# Nanobody substitutions against a glyoxalase family protein

The target is a glyoxalase/bleomycin resistance/dioxygenase family protein from Pseudomonadota.

Target sequence: MNLNTARVFVRDIAQARRFYAEAVGLAPHAQDLAHGWCVFNAGNCELVVEAVPADAPGDDQALVGRFTGLSFRVPDIHVAHQDLKARGVVFTAPPQRQFWGGTLATFRDPDGNEFQIVQRD

Starting nanobody, numbered sequentially rather than by an antibody scheme: DVQLVESGGGLVQPGGSLRLSCAASGFTYGLRVMGWFRQAPGKEREFIGAIDVILRFTYYADSEQGRFTISRDNSKNTLYLQMNSLRPEDTAVYYCAIRRQRSRGYGRPSDYAYWGQGTLVTVSS

The predicted pose of the binder on its target:
Amino acid sequence: MNLNTARVFVRDIAQARRFYAEAVGLAPHAQDLAHGWCVFNAGNCELVVEAVPADAPGDDQALVGRFTGLSFRVPDIHVAHQDLKARGVVFTAPPQRQFWGGTLATFRDPDGNEFQIVQRD
Amino acid sequence: DVQLVESGGGLVQPGGSLRLSCAASGFTYGLRVMGWFRQAPGKEREFIGAIDVILRFTYYADSEQGRFTISRDNSKNTLYLQMNSLRPEDTAVYYCAIRRQRSRGYGRPSDYAYWGQGTLVTVSS
């Protein structure tokens, strides 16, 4: 069993597509912006980005702007943090060492979805 | 305003064919998974199949193999159900539905947030 797909939810698919492709630097795989979705390669899995319409049920509305629990592994977190900041990615704090031996930094997309970058070891 | 309108129902003889349509209007987003259900008198809604445009596949109920085909025209936001070799037990109201974005499954009515009003199919001599 392999992790295949992670889903993240946004308000404006065109804005999100620019953020994930250009600011974060994920490789686009497929898209249909008119129907409100885009898909990125994320190593051995795909990140599926879906827009939630303003008239969606409240449970669907609540999907936007969450701590996703997703982290991107990077070889040098201080370099990655600097590069991502230079491309306009907003971080909640600088990279910080964790008690379990890794280093993390948290960033937000334009709708407040939170992701991390992680350096292990 | 969001709306799903089924059409193409009617009376057909056993062994006949029928094509149902479902037009989705007022949706800007959230049209990833569209599905067909049916409800015979006195029964619960029964899943027929659904199409997932991101995964590019169609999922059918185990009971509907071989006679029914689902297709979708994304340019018209229209879902189709081609029904062949119709039998009297296919008599039901046929519903189009759009899946909740939070749903993980395809086959339960609770996976779907929006429903059409249905179109009646009667298979009789």

All structures and substitution effects described here come from computation, and none is measured experimentally.

## Gln101Pro + Arg102Gly

This double substitution in CDR3 is predicted to be deleterious relative to the starting design, which remains the reference. Neither design has a reliably modelled complex, so contacts cannot explain the difference. Proline restricts a backbone and glycine loosens it, so either could alter the loop's shape.

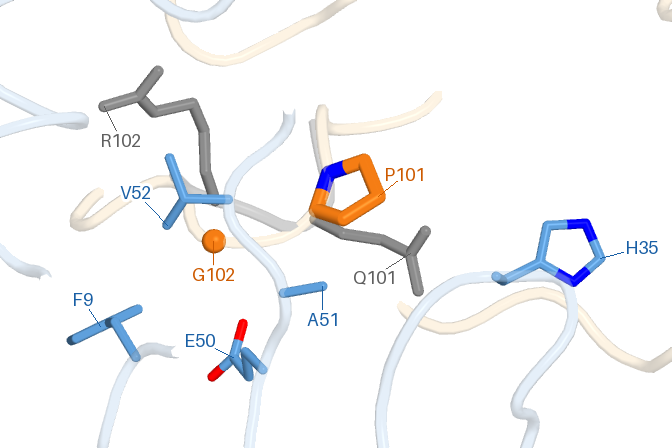
Gln101Pro + Arg102Gly near target Phe9, His35, Glu50, Ala51 and Val52, with the old binder overlaid on the new pose, old side chains in gray, new ones in orange and target residues in blue. Here and below, any dashes link polar atoms that lie close in one sampled model; a bond that most other predictions lack is treated as absent in the text.

## Arg32Trp

With Arg32Trp in CDR1, the nanobody is predicted to bind more tightly. A defined complex now emerges, with Trp32 resting against target Trp37 and Glu50. The broad indole ring plausibly helps seat the loop on these strand residues. This mutant becomes the reference.

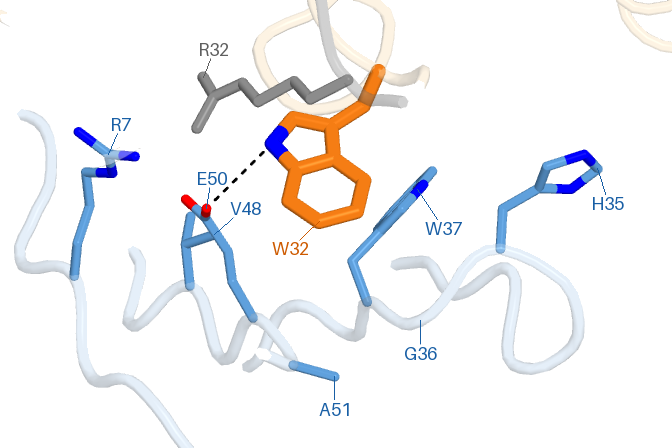
Arg32Trp among target Arg7, His35, Trp37, Val48 and Glu50.

## Leu55His + Arg56Ser

The CDR2 pair Leu55His + Arg56Ser is computed to be strongly unfavorable. In the reference, Leu55 only grazes target Thr5 and Arg56 has no consistent partner, yet the mutant cannot be placed reliably. Such sparse contacts do not explain the loss, and neither substitution can be singled out.

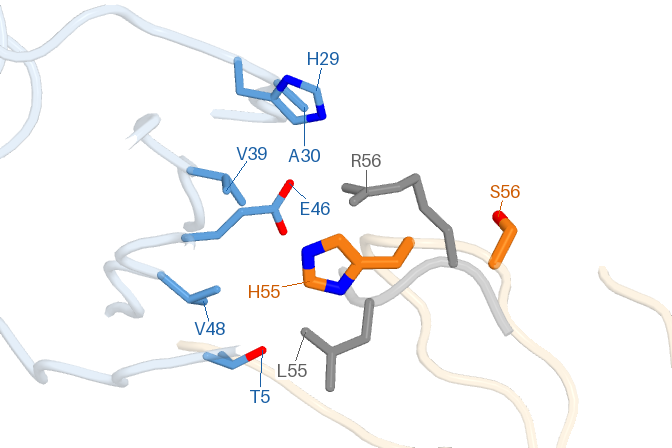
Leu55His + Arg56Ser overlaid on the reference pose, near target Thr5, Val39, Glu46 and Val48.

## Tyr114Arg

Tyr114Arg in CDR3 is predicted to be highly deleterious. Tyr114 hydrogen-bonds to the backbone of target Asp55, whereas the mutant has no well-defined binding mode. Arginine might seem suited to an aspartate, but a backbone partner probably demands accurate placement more than opposite charge.

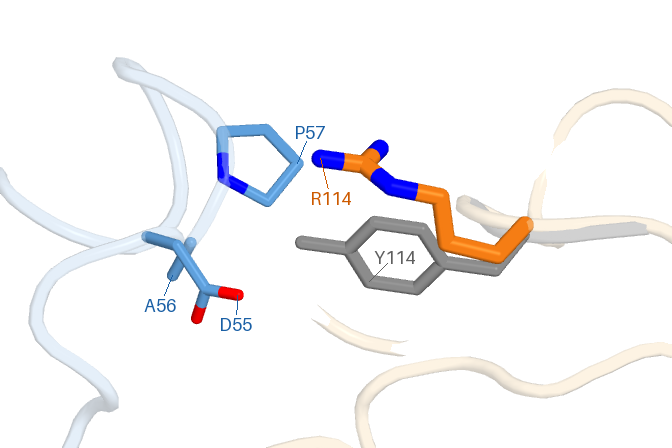
Tyr114Arg overlaid on the reference pose, beside target Asp55, Ala56 and Pro57.

## Arg102Ser

The CDR3 mutant Arg102Ser is predicted to bind much more weakly. Arg102 lies against target Asp59 and Leu63, and its backbone hydrogen-bonds to target Asp60. With serine, the placement becomes uncertain. In this reference, the long cationic side chain may help hold CDR3 against the acidic helix.

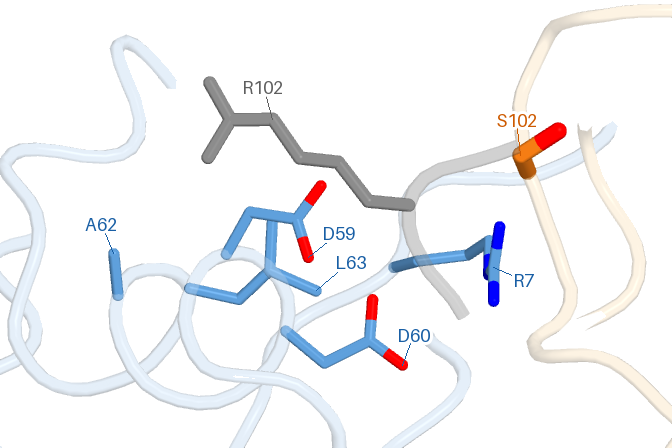
Arg102Ser superposed on the reference pose, with target Arg7, Asp59, Asp60 and Leu63.

## Arg102Leu

At the same position, Arg102Leu is computed to be unfavorable, though less severely than serine. Leucine could in principle preserve some of arginine's nonpolar contact with target Leu63 while giving up the charge. The modelled complex is too uncertain to confirm this.

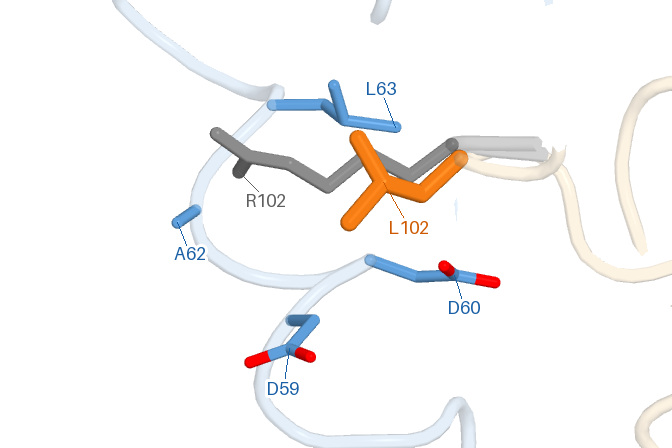
Arg102Leu beside target Asp59, Asp60, Ala62 and Leu63.

## Leu55Arg

Leu55Arg in CDR2 is predicted to be strongly deleterious. Leucine's marginal contact with target Thr5 accounts for little of this, and the mutant has no dependable pose. Repulsion from nearby target Arg7 or a disturbed CDR2 conformation could contribute.

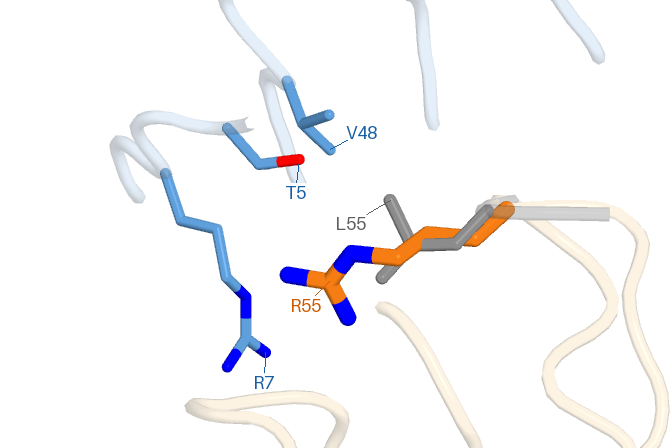
Leu55Arg overlaid on the reference pose, near target Thr5, Arg7 and Val48.

## Gly30Phe

With Gly30Phe in CDR1, the design is predicted to bind more weakly. Gly30 makes no persistent target contact and the mutant's placement is unresolved, so contacts offer no explanation. The loop may need glycine's backbone freedom or lack room for a ring.

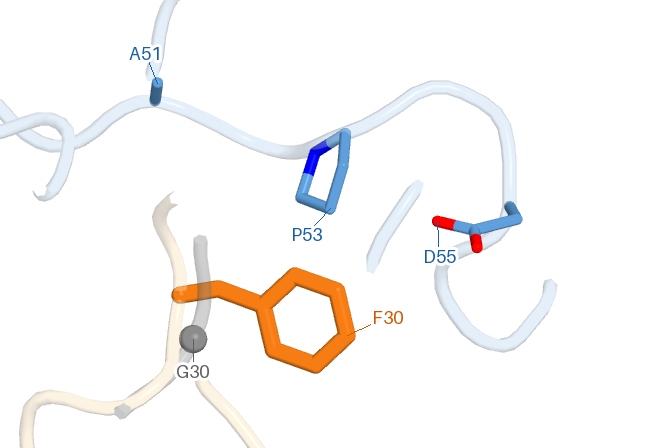
Gly30Phe with target Ala51, Pro53 and Asp55.

## Gln101Asp

Gln101Asp in CDR3 is computed to be very unfavorable. The backbone of Gln101 hydrogen-bonds to target Arg7 and Asp60. Its side chain bonds to target Glu50 and the Ala51 backbone, and it sits against target Val52. No reliable complex forms with aspartate, plausibly because it is shorter, lacks the amide donor and brings negative charge into acidic surroundings.

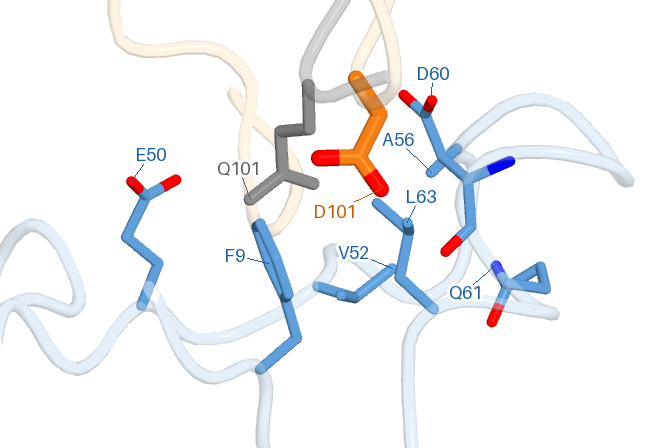
Gln101Asp superposed on the reference pose, among target Phe9, Glu50, Val52 and Asp60.

## Gln101Val

Gln101Val is also predicted to be highly deleterious. Glutamine's hydrogen-bond network again gives way to an uncertain pose. Since valine is uncharged, repulsion alone cannot account for both mutants. The shared defect is more likely the loss of glutamine's reach and its amide.

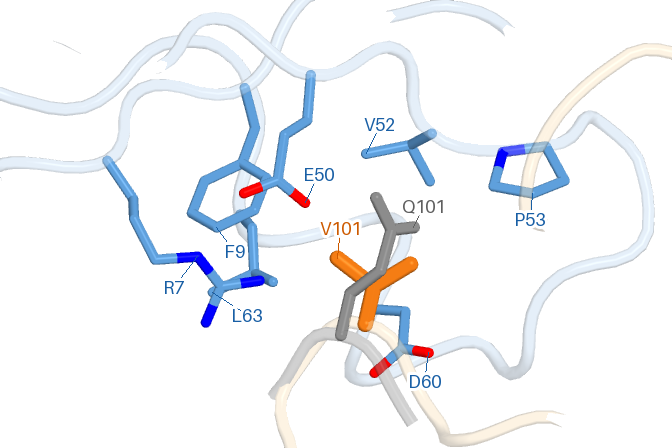
Gln101Val among target Arg7, Phe9, Glu50, Val52 and Asp60.

## Tyr114His

The Tyr114His mutant is predicted to bind far more weakly. Histidine keeps an aromatic, polar side chain, but the complex is no longer well defined. It may be too short to reach the backbone of target Asp55. Together with the arginine result, this suggests that tyrosine's particular geometry matters.

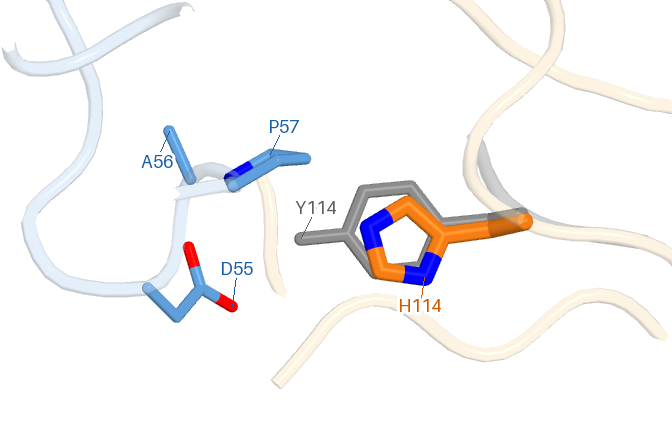
Tyr114His overlaid on the reference pose, next to target Asp55, Ala56 and Pro57.

## Phe27Glu + Arg102Ser

Combining Phe27Glu in CDR1 with Arg102Ser in CDR3 is predicted to be beneficial. Phe27 has no stable partner, while Glu27 brushes target Pro53. Ser102 keeps the backbone bond to target Asp60, adds a side-chain hydrogen bond to it, and lies against target Asp59 and Asp60.

Elsewhere, binder Thr28 gains a hydrogen bond to the backbone of target Ala34. The backbone of binder Asp1 bonds to target Asp55, although this brings like charges together.

Arg102Ser alone is strongly deleterious in the same reference, so its effect evidently depends on position 27. Glu27 may change how the nanobody settles, but its effect without Ser102 is unknown. Both substitutions enter the reference, alongside Trp32.

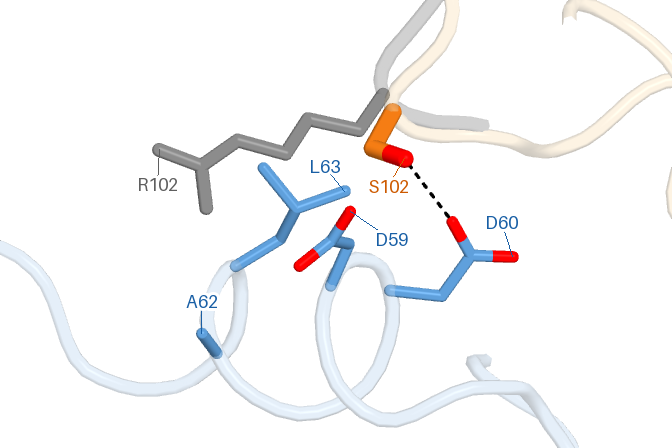
The Arg102Ser substitution beside target Asp59, Asp60, Ala62 and Leu63.

## Trp32Arg

Trp32Arg, which restores the starting residue, is computed to be strongly favorable. Trp32 rests against target His35, Trp37 and Glu50, whereas Arg32 forms a salt bridge with Glu50 despite lying near the positive target Arg7. Binder Glu27 now sits more fully on target Pro53, and binder Tyr29 trades contact with target Ala34 for Ile13. Binder Gln101 loses its hydrogen bond to target Glu50 and its packing against Asp60.

The salt bridge plausibly outweighs these costs. Tryptophan is preferred in the starting background, so arginine's advantage seems to depend on the residues at 27 and 102. This mutant is the new reference.

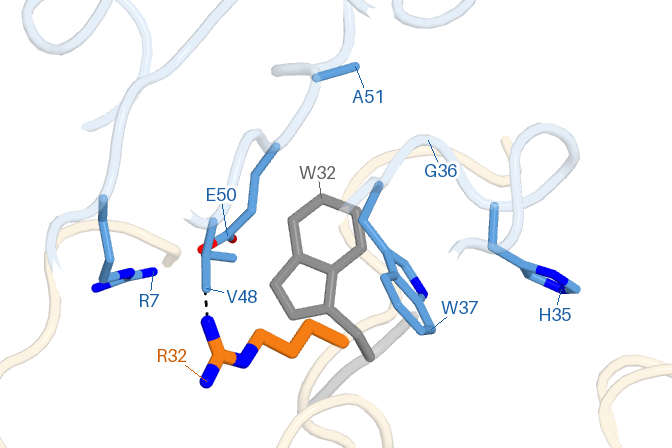
Trp32Arg among target Arg7, His35, Trp37 and Glu50.

## Arg100Lys

Arg100Lys in CDR3 is predicted to be neutral. Arg100 only skims target Pro57 and Asp60, while Lys100 lies against Pro57 and forms a salt bridge with target Asp59. Binder Gln101 and Ser102 also gain hydrogen bonds to target Glu50 and Asp59, respectively. The cost of desolvating these polar groups may cancel the gain. The reference keeps Arg100.

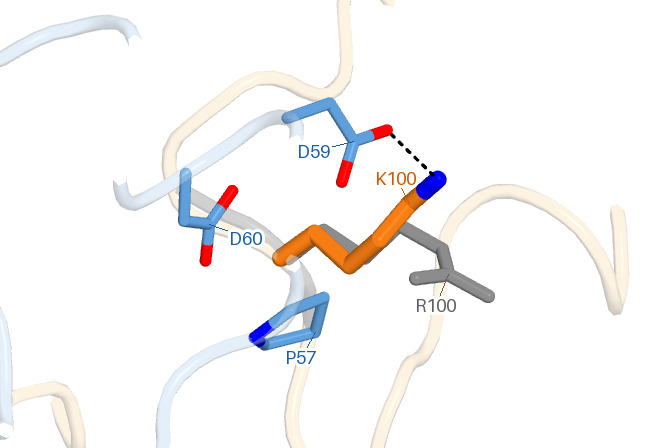
Arg100Lys near target Pro57, Asp59 and Asp60.

## Arg32Lys

With Arg32Lys, the nanobody is predicted to bind more weakly. Lys32 contacts target Trp37 and Glu50 and hydrogen-bonds to the Ala51 backbone, but the salt bridge is absent. Binder Gln101 regains its bond to target Glu50 without making up the difference. Positive charge alone seems insufficient, and arginine's longer, forked side chain probably meets the carboxylate better.

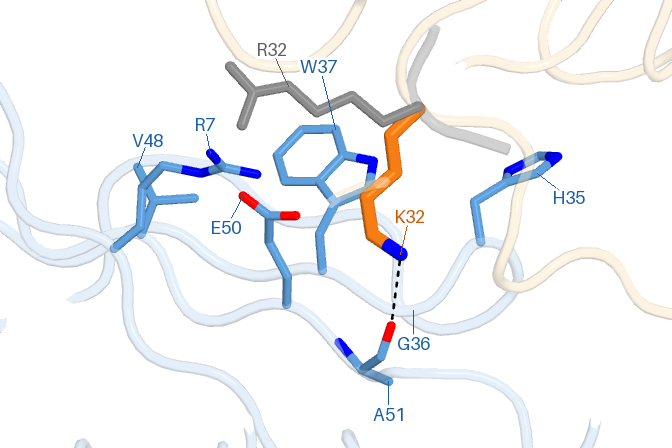
Arg32Lys with target Arg7, Trp37, Glu50 and Ala51.

## Tyr29Phe + Arg100Phe

Tyr29Phe + Arg100Phe, spanning CDR1 and CDR3, is computed to be highly unfavorable. Tyr29 nestles among target Ile13, His35, Gly36, Ala51 and Pro53, while Arg100 makes only glancing contacts. The mutant cannot be positioned with confidence. The missing hydroxyl, the nonpolar ring beside the acidic helix, or both could be responsible.

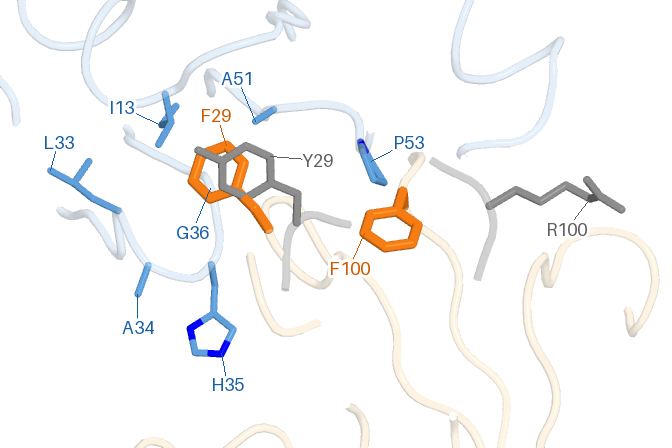
Tyr29Phe + Arg100Phe overlaid on the reference pose, with target Ile13, His35, Gly36, Ala51 and Pro53.

## Val53Lys

Val53Lys in CDR2 is predicted to be deleterious. Val53 lightly contacts target Trp37. Lys53 forms a salt bridge with target Asp32 and both hydrogen-bonds to and leans on target His35. Binder Asn77 also gains packing against His35, and binder Gln101 bonds to target Glu50. However, binder Ile54 loses contact with target Val48, suggesting that the added polar contacts do not repay the disturbed hydrophobic fit. The reference keeps Val53.

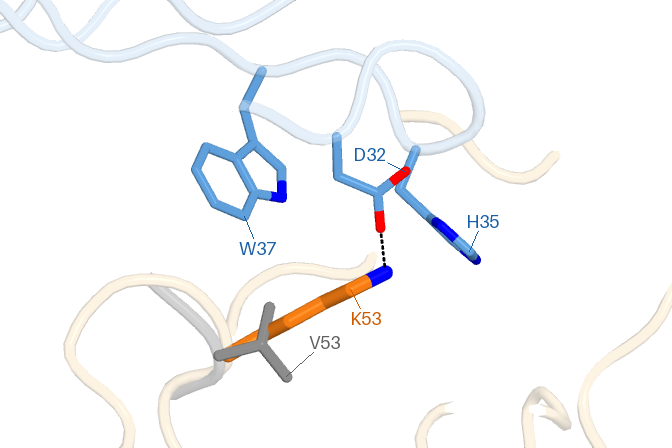
Val53Lys beside target Asp32, His35 and Trp37.

## The resulting design and the target's preferences

The best-ranked design is the reference established by Trp32Arg. It differs from the start only by Phe27Glu + Arg102Ser, has a confidently modelled interface, and is predicted to bind much more tightly.

Final sequence: DVQLVESGGGLVQPGGSLRLSCAASGETYGLRVMGWFRQAPGKEREFIGAIDVILRFTYYADSEQGRFTISRDNSKNTLYLQMNSLRPEDTAVYYCAIRRQSSRGYGRPSDYAYWGQGTLVTVSS

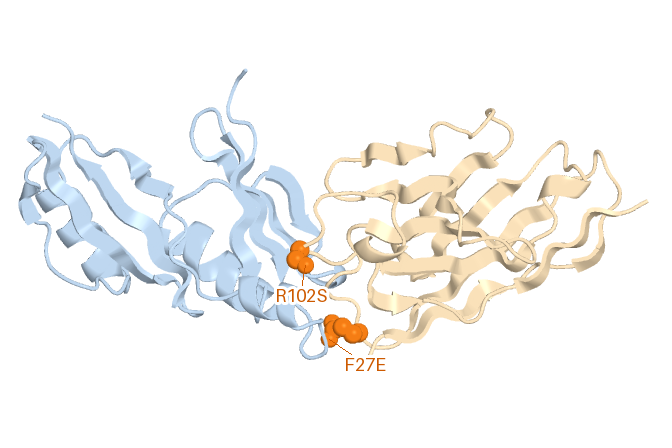
The whole final complex, with the target in pale blue, the binder in pale orange and side chains that differ from the start as orange spheres.

The predictions favor an interface carried mainly by CDR1 and CDR3. In CDR1, Tyr29 fills the patch around target Ile13, His35 and Pro53, supported by Thr28 at the target Ala34 backbone and Leu31 on His35. Position 32 favors arginine paired with target Glu50, provided Glu27 and the small, hydrogen-bonding Ser102 are also present.

In CDR3, the preferred residues are a long neutral amide at 101, reaching the backbone of target Ala51, and tyrosine at 114, reaching that of target Asp55. The binder backbone at 101 and 102 engages target Asp60, while position 100 accepts arginine or lysine. CDR2 contributes hydrophobic packing through Ile54 against target Trp37 and Val48.

The predictions argue against shorter side chains at 101, histidine or arginine at 114, phenylalanine at 30, and added positive charge at 53 or 55. They favor judging positions 27, 32 and 102 together, and preserving backbone hydrogen bonds and existing packing over simply adding salt bridges.